Student: The target is the preprotein translocase subunit SecA from Bacillaceae, possibly just one domain of it.
Target sequence: MFAVHFFEKKNLLLSQLLNRVPTEGEDLKIKGRKAKVTSVTNVDEKIVHVQVVVETVTKSKFVVDNAKKKKK
Starting antibody Fv, heavy chain then light chain: VH: EVQLVESGGGLVQPGGSLRLSCAASGYDIEVFAMNWVRQAPGKGLEWMGWINTYTGNTIYADSVKGRFTFSLDTSKSTAYLQMNSLRAEDTAVYYCARNDIYLNLAYWGQGTLVTVSS VL: DIQMTQSPSSLSASVGDRVTITCKASQNVSSYLAWYQQKPGKAPKALIYSASRLQSGVPYRFSGSGSGTDFTLTISSLQPEDFATYYCQQYYNVPLTFGQGTKVEIK

A model of the two together, with the target as the first chain:
């Protein structure tokens, strides 16, 4: 069990206890966003820092079409 | 400012159920694990378990395993403690407490009292 | 499970005294040890983390030391507001476990 701290540059995204440590180059999802591990640093026997690059994903927000109301 | 506020405590009969809430503000609840800690009147502190607020994974202390369930509603920034099959020895003040980056319990709520009595 | 044993269970001291509380772990917990202060009717307050690091906002008269299995909380000059119960807690392994507490009473 490791304390894994996920950083985007200096910004802490996530600090959780995990059963495994991600590896460099691994693709992840963090808070629904795609991320890639760029480095892994063991701070001590239980604490690991993981640098990621988070894809800026703007999911298309589907707005209810007002045309459906008019057809009724 | 990080704040944790417990609610939902009260009087309940043995065998009954109660759900406690822990409302978190001042941070993104998914970032740090949430712990539940209880203290019987005049007694010490007992860790009950935690929920990984990112994955939803839980760990329970043996004393509550099978009877208590942790859950999460991230849209409300709230963690929940469902207590079932309550016993007199479950009478306690119930706290939620959040880990810090160094894994200690740096932030605590004010607690909510649960009394299990006929 | 890792058992945490505090000594003494209670003590009385005068304002200005140096107070020392010890905590022993049944297994090596490295430096994953915290100290908490609790006043009657209040939530615990974090004092020390990582065995010796002072939590933000905590007066510097509080200090912690130790590693492995033997740990100490020291109050260098006891103040009236330090009347409380003190708990050590290991966070090296689950289940997280607390010491039984040390009640500090002001003479």
């Amino acid at each position: 069990m490791f304390a894994v701290h996920f950083f985007e540059k200096k910004n802490l995204l996530l600090s959780q206890l995990l059963n495994r440590v991600p590896t460099e180059g691994e693709d992840l999802k963090i808070k629904g966003r795609k991320a890639k591990v760029t480095s892994v640093t063991n701070v001590d026997e239980k604490i690991v820092h993981v640098q990621v690059v988070v894809e800026t994903v703007t999911k298309s927000k589907f707005v209810v079409d007002n045309a459906k109301k008019k057809k009724k | 400012e990080v704040q944790l506020v417990e609610s939902g405590g009260g009087l309940v009969q043995p065998g009954g159920s109660l759900r406690l809430s822990c409302a978190a503000s001042g941070y993104d609840i998914e970032v740090f694990a949430m712990n539940w800690v209880r203290q019987a009147p005049g007694k010490g502190l007992e860790w009950m378990g935690w929920i990984n607020t990112y994955t939803g994974n839980t760990i329970y202390a043996d004393s509550v395993k099978g009877r208590f369930t942790f859950s999460l509603d991230t849209s409300k920034s709230t963690a929940y403690l469902q207590m079932n099959s309550l016993r007199a020895e479950d009478t306690a003040v119930y706290y939620c407490a959040r880990n810090d980056i160094y894994l200690n319990l740096a932030y605590w709520g004010q607690g909510t009292l649960v009394t299990v009595s006929s | 499970d890792i058992q945490m044993t505090q000594s003494p269970s209670s003590l009385s001291a005068s304002v200005g005294d140096r107070v020392t509380i010890t905590c022993k772990a049944s297994q090596n917990v490295s430096s994953y040890l915290a100290w908490y202060q609790q006043k009657p009717g209040k939530a615990p307050k974090a004092l020390i983390y990582s065995a010796s690091r002072l939590q933000s906002g905590v007066p510097y008269r509080f200090s912690g030391s130790g590693s492995g299995t033997d740990f100490t909380l020291t109050i260098s000059s006891l103040q009236p507001e330090d009347f409380a119960t003190y708990y050590c807690q290991q966070y090296y392994n689950v289940p997280l476990t607390f010491g039984q507490g040390t009640k500090v009473e002001i003479k």
No antibody discussed here has been made or tested in a laboratory; the structures and the binding effects are all computed predictions. Residues are numbered sequentially along each chain. The first round puts tyrosine in place of heavy Trp50, in CDR-H2. What happens?

Tutor: Predicted affinity stays about the same, so the starting design remains the current lead. Heavy Trp50 lies against Leu17 of the target, and the tyrosine does too. Both side chains are aromatic, which probably explains why one can stand in for the other against a greasy leucine.

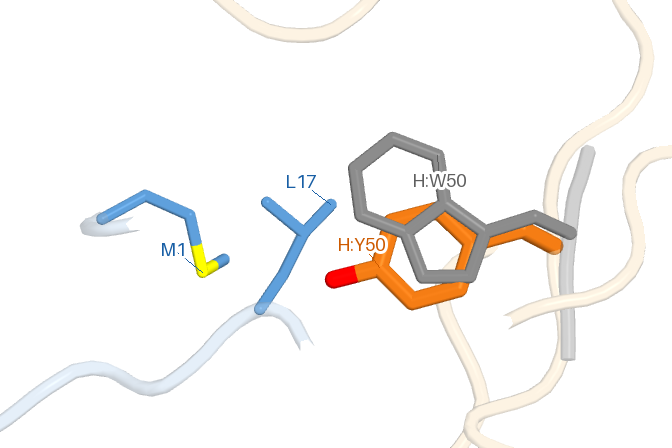
Tyrosine in place of heavy Trp50, near target Met1 and Leu17, with the old side chain in gray, the new one in orange and the target's residues in blue. These views use one predicted model apiece and draw its polar contacts as dashes; the description keeps to bonds found in a majority of the models.

Student: Next, in CDR-H1 of the same starting design, glycine in place of heavy Asp28. That removes a charged side chain altogether.

Tutor: The mutation is predicted to leave binding roughly where it was, and the lead doesn't change. Heavy Asp28 forms a salt bridge with the target's Lys31. Glycine has no side chain to replace it, and its position in the complex is not predicted with confidence. The level result suggests that this charge pair adds little to the predicted affinity.

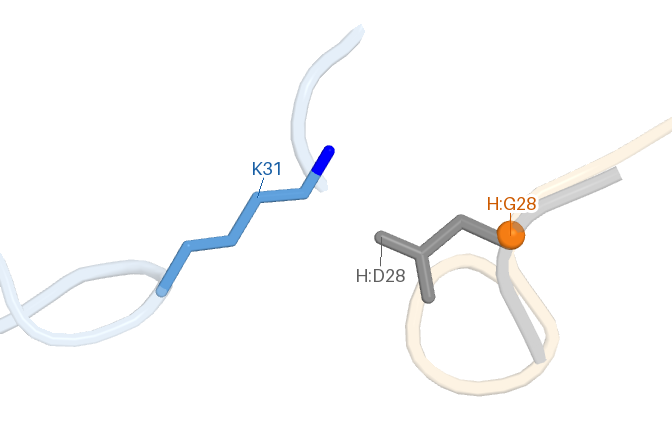
Glycine in place of heavy Asp28, with target Lys31.

Student: Staying in CDR-H1, what about isoleucine in place of heavy Val31?

Tutor: No real change in predicted affinity, so the starting design is still the lead. Heavy Val31 sits against Leu12, Leu13 and Leu14 of the target, while its backbone hydrogen-bonds to Ser15 and Gln16. The isoleucine can't be placed reliably, so its own contacts are unknown. It is, however, another branched, greasy side chain and only slightly larger, which may be why the swap is tolerated.

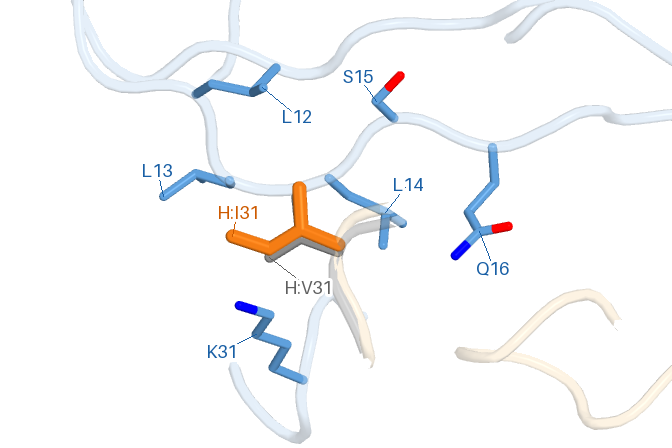
Isoleucine in place of heavy Val31, beside target residues Leu12 to Gln16 and Lys31.

Student: Now the light chain. This round has leucine in place of light Tyr92, in CDR-L3.

Tutor: It is predicted to impair binding, and the mutation is dropped. Light Tyr92 hydrogen-bonds to the target's Glu45, lies along Lys46, and makes a further hydrogen bond to Lys46 through its backbone. No dependable position emerges for the leucine. Leucine is greasy and has no polar group to offer, a likely handicap beside two charged residues.

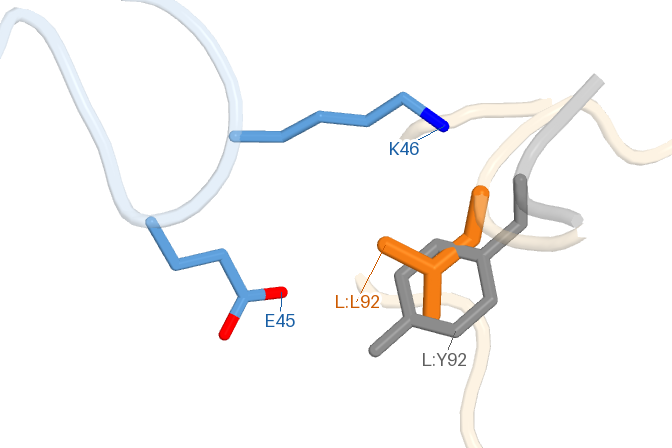
Leucine in place of light Tyr92, with target Glu45 and Lys46.

Student: And threonine in place of light Tyr92? It has a hydroxyl, as tyrosine does.

Tutor: This version is predicted to bind more weakly as well, so light Tyr92 stays. The threonine's placement is again uncertain. Since it keeps a hydroxyl but loses the ring, a polar group alone does not seem to be enough here; the large aromatic surface over Lys46 probably matters too.

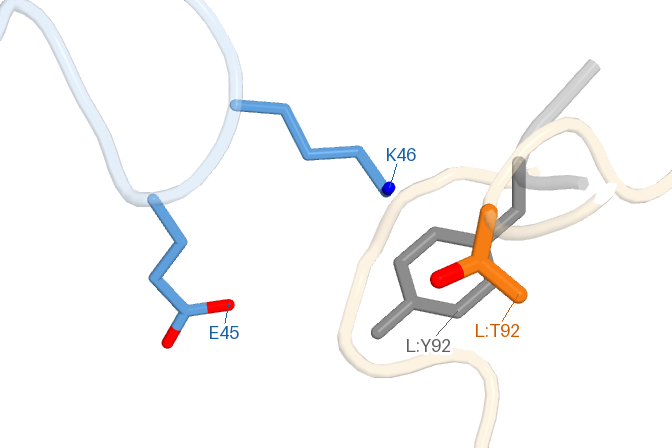
Threonine in place of light Tyr92, with target Glu45 and Lys46.

Student: Over to CDR-H3, with methionine in place of heavy Leu103. Both are greasy.

Tutor: Predicted affinity increases, and the methionine variant becomes the current lead. Heavy Leu103 touches Ala3 and Leu17 of the target. Methionine keeps both contacts and extends to Lys46 and Ile47, plausibly because its side chain is longer and unbranched. Elsewhere, heavy Trp50 picks up a contact with the target's Met1, while the backbone hydrogen bond from heavy Ala33 to Gln16 disappears.

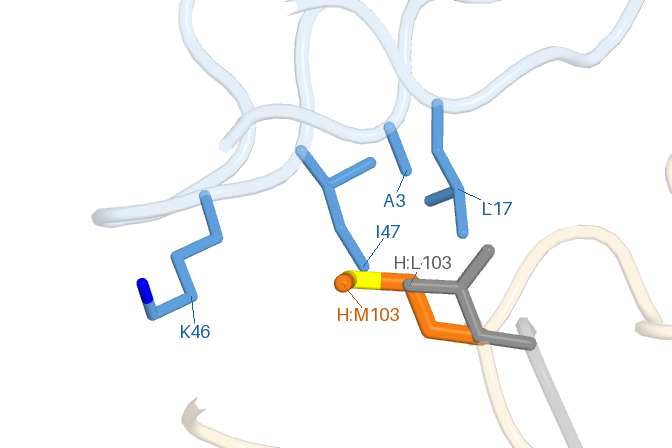
Methionine in place of heavy Leu103, around target Ala3, Leu17, Lys46 and Ile47.

Student: With Met103 in place, the next round tries serine in place of heavy Asn99, also in CDR-H3.

Tutor: The mutation is predicted to impair binding, so heavy Asn99 is kept. The contacts don't really explain this. The asparagine makes only marginal contact with the target's Leu17, and the serine has no trustworthy placement. An effect within the loop itself is possible, but nothing here shows it.

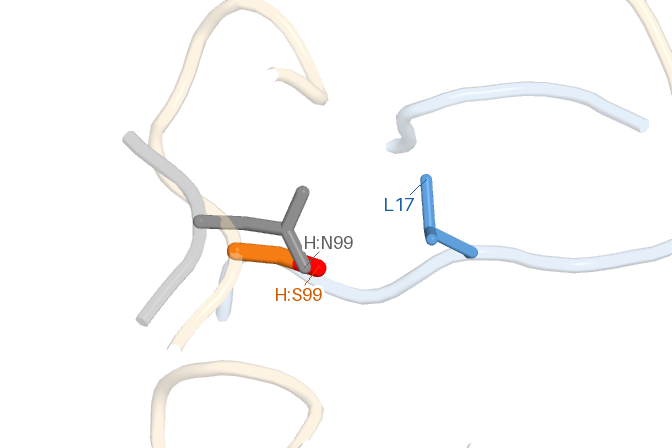
Serine in place of heavy Asn99, near target Leu17.

Student: Back in CDR-H1, alanine in place of heavy Phe32.

Tutor: Predicted affinity decreases, and the lead with Met103 stands. Heavy Phe32 rests on the target's Leu12 and Ser15. Alanine, whose location is left unclear, has only a methyl group, so the likeliest reason is the loss of greasy aromatic surface against Leu12.

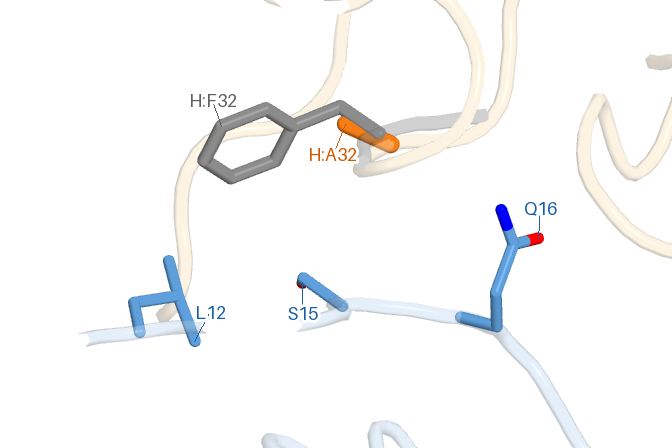
Alanine in place of heavy Phe32, with target Leu12, Ser15 and Gln16.

Student: Heavy position 31 again, this time on the Met103 lead: phenylalanine in place of heavy Val31.

Tutor: It is predicted to bind more weakly than the lead, which keeps its valine. That valine still touches the three target leucines, 12 to 14, and its backbone still bonds to Ser15 and Gln16. The phenylalanine's pose is unresolved. Isoleucine was tolerated here in the starting design, so greasiness is not the obvious problem; the bulk of the ring may be.

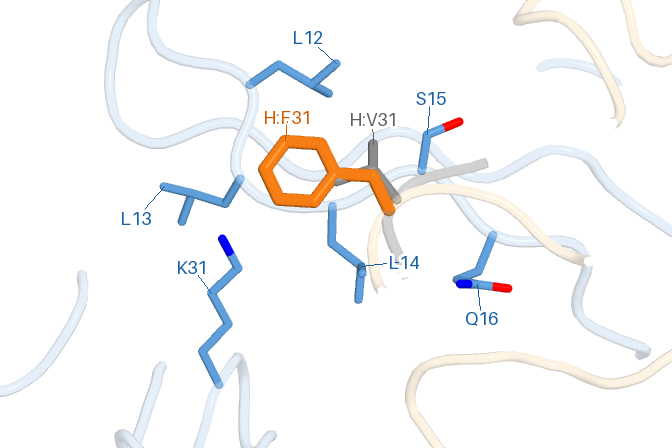
Phenylalanine in place of heavy Val31, beside target residues Leu12 to Gln16 and Lys31.

Student: Then the opposite direction in size: alanine in place of heavy Val31.

Tutor: That too is predicted to impair binding, and the valine remains. The alanine isn't confidently positioned either. It is smaller than valine and offers less surface to the target's leucines, which probably accounts for the drop. Phenylalanine and alanine together hint that this position prefers a side chain of middling size.

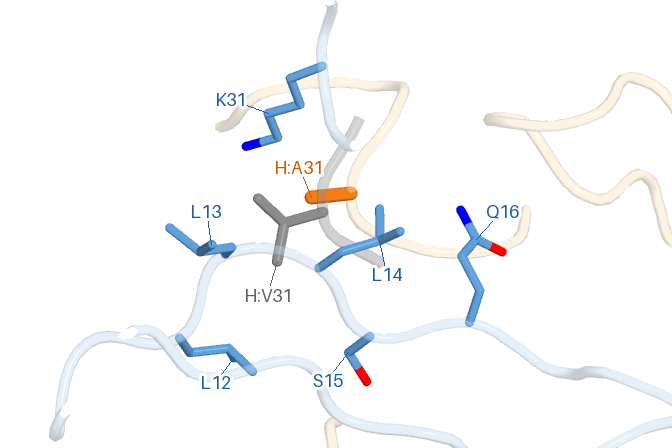
Alanine in place of heavy Val31, beside target residues Leu12 to Gln16 and Lys31.

Student: One more at this position: threonine in place of heavy Val31, close to valine in size but polar.

Tutor: Predicted affinity increases, so the current lead now carries Thr31 along with Met103. Threonine still lies against the target's Leu14 and keeps the backbone pairing with Ser15, but it gives up Leu12, Leu13 and its backbone bond to Gln16. In return it hydrogen-bonds to Lys31 of the target, and the backbone bond from heavy Ala33 to Gln16 is back. A likely reason is that threonine keeps valine's branched shape while adding a hydroxyl that can interact with the lysine.

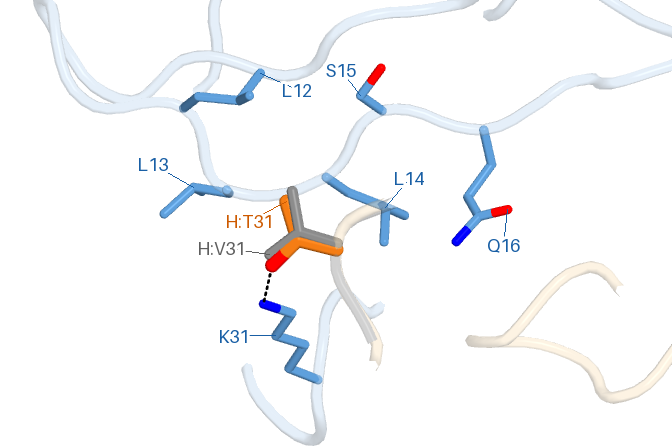
Threonine in place of heavy Val31, beside target residues Leu12 to Gln16 and Lys31.

Student: Two residues along, still in CDR-H1, arginine in place of heavy Ala33. That swaps a tiny side chain for a long, charged one.

Tutor: The variant is predicted to bind much more tightly, and Arg33 joins the lead. Heavy Ala33 had only its backbone hydrogen bond to the target's Gln16; the arginine instead lies along Leu17, which its length makes possible. The surroundings shift as well. Heavy Asn52 now hydrogen-bonds to Gln16 rather than just resting on it, and light Tyr32 touches Glu45, while heavy Glu30 and Thr53 lose their hydrogen bonds to Gln16. These gains and losses don't fully explain so large a predicted effect, and no acidic target residue is seen pairing with the arginine's charge.

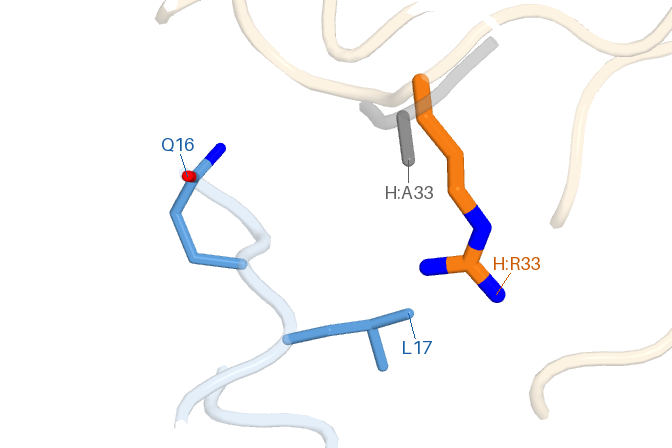
Arginine in place of heavy Ala33, with target Gln16 and Leu17.

Student: On that lead, the light chain's CDR-L1 gets glutamine in place of light Tyr32.

Tutor: Predicted affinity decreases sharply, so light Tyr32 stays. The tyrosine lies across Asp44, Glu45 and Lys46 of the target and hydrogen-bonds to Asp44 and to the backbone of Lys46. Glutamine merely grazes Asp44 and Lys46, and light Tyr92 loses its backbone bond to Lys46 too. Glutamine is polar but has no ring, so the loss of broad aromatic contact is a reasonable explanation.

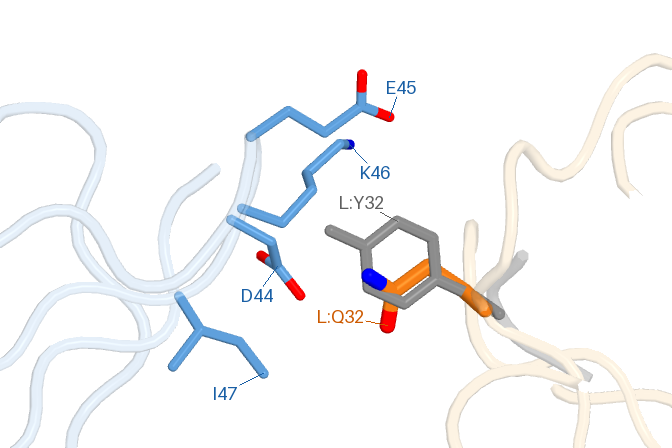
Glutamine in place of light Tyr32, with target residues Asp44 to Ile47.

Student: What about glutamate in place of light Tyr32, given that there is a lysine nearby?

Tutor: This mutation is also predicted to impair binding severely, and the lead is unchanged. The glutamate's position can't be pinned down, so no pairing with the target's Lys46 is seen. Neutral glutamine fares about as badly, so the missing ring is probably the shared cause; a negative charge near Asp44 and Glu45 may not help either.

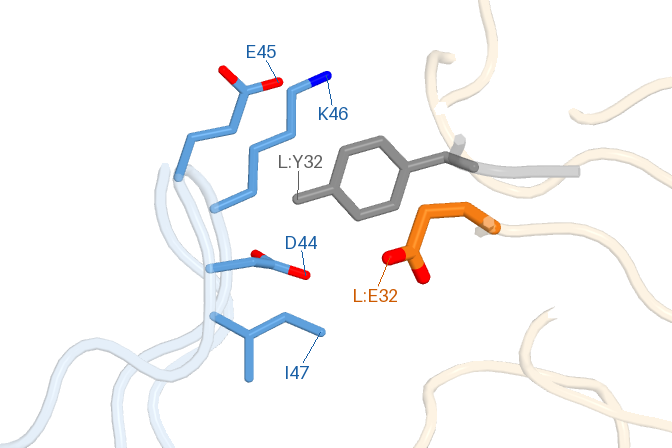
Glutamate in place of light Tyr32, with target residues Asp44 to Ile47.

Student: Back to CDR-H2, for tryptophan in place of heavy Asn52.

Tutor: The result is a large predicted loss of affinity, and heavy Asn52 is retained. In the lead, this asparagine hydrogen-bonds to the target's Gln16. Tryptophan covers Gln16 and Leu17 but lacks that bond, and neighboring heavy Tyr54 loses its own contact with Gln16. More surface contact evidently doesn't compensate in the prediction, perhaps because so bulky a side chain crowds its neighbors.

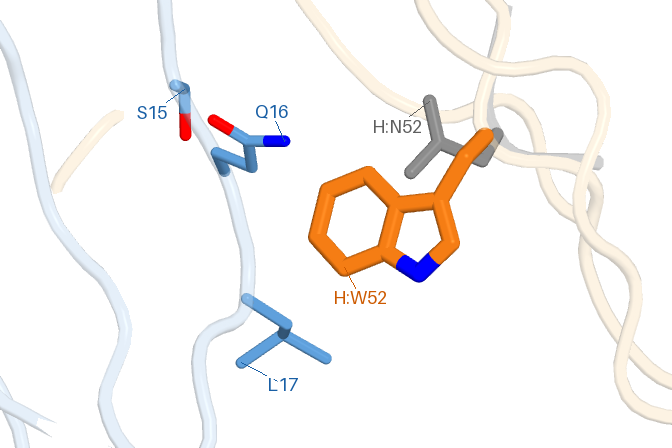
Tryptophan in place of heavy Asn52, with target Ser15, Gln16 and Leu17.

Student: And in the same loop, asparagine in place of heavy Thr55?

Tutor: Predicted affinity holds steady, so threonine stays by default. Both side chains only skim the target's Gln16. With so little contact before or after, a flat result is unsurprising.

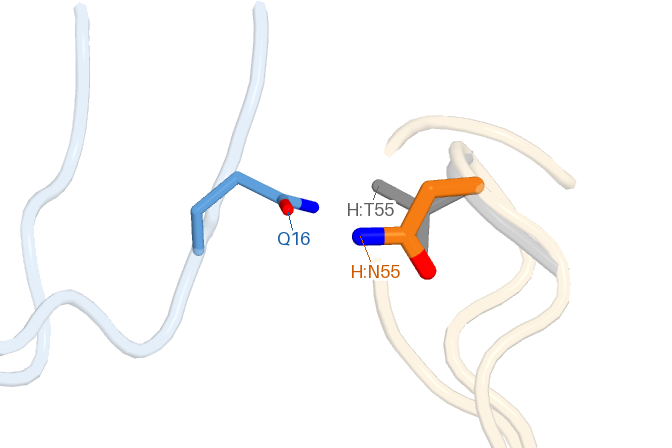
Asparagine in place of heavy Thr55, with target Gln16.

Student: Which design is the best overall, then?

Tutor: The lead with three heavy-chain mutations: methionine in place of Leu103, threonine in place of Val31 and arginine in place of Ala33. It is predicted to bind far more tightly than the starting design.
Best design, heavy chain then light chain: VH: EVQLVESGGGLVQPGGSLRLSCAASGYDIETFRMNWVRQAPGKGLEWMGWINTYTGNTIYADSVKGRFTFSLDTSKSTAYLQMNSLRAEDTAVYYCARNDIYMNLAYWGQGTLVTVSS VL: DIQMTQSPSSLSASVGDRVTITCKASQNVSSYLAWYQQKPGKAPKALIYSASRLQSGVPYRFSGSGSGTDFTLTISSLQPEDFATYYCQQYYNVPLTFGQGTKVEIK

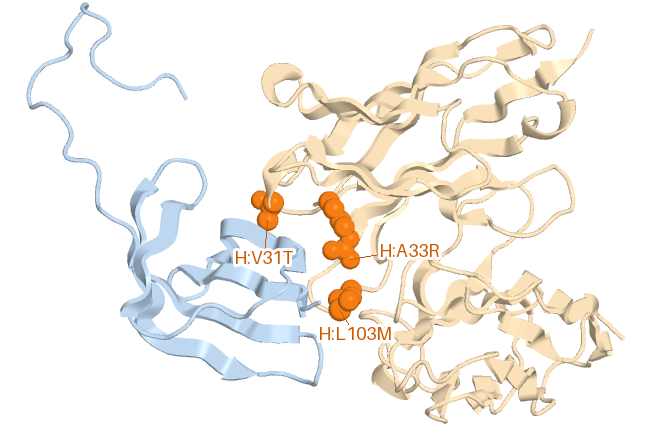
The whole final complex, with the target in pale blue, the binder in pale orange and the side chains that differ from the start as orange spheres.

Student: So what does this target want from a binder?

Tutor: The predictions favor two groups of contacts. On the light chain, aromatic residues should cover the charged loop from Asp44 to Lys46. Tyr32 is the clearest case, since both replacements cost a great deal, and Tyr92 follows, with plain losses for leucine and threonine. Polarity without a ring is not enough at either position.

On the heavy chain, the strand from Leu12 to Leu17 wants a mix. Position 32 favors phenylalanine over alanine. Position 31 suits a medium-sized, branched side chain: threonine does best, valine and isoleucine come out level, and alanine and phenylalanine fall short. Position 33 strongly favors arginine over alanine, though the reason is unclear and no other residue was tried there. Position 52 should keep its small, polar asparagine; bulky tryptophan is the thing to avoid. In CDR-H3, a flexible, greasy methionine at 103 is favored over leucine, and Asn99 is best left alone even though its role is unexplained.

Other positions look more forgiving. Trp50 can become tyrosine, Asp28 can lose its salt bridge, and Thr55 can become asparagine, all with little predicted change. The first two were tried only in the starting design, so they may behave differently in the final one.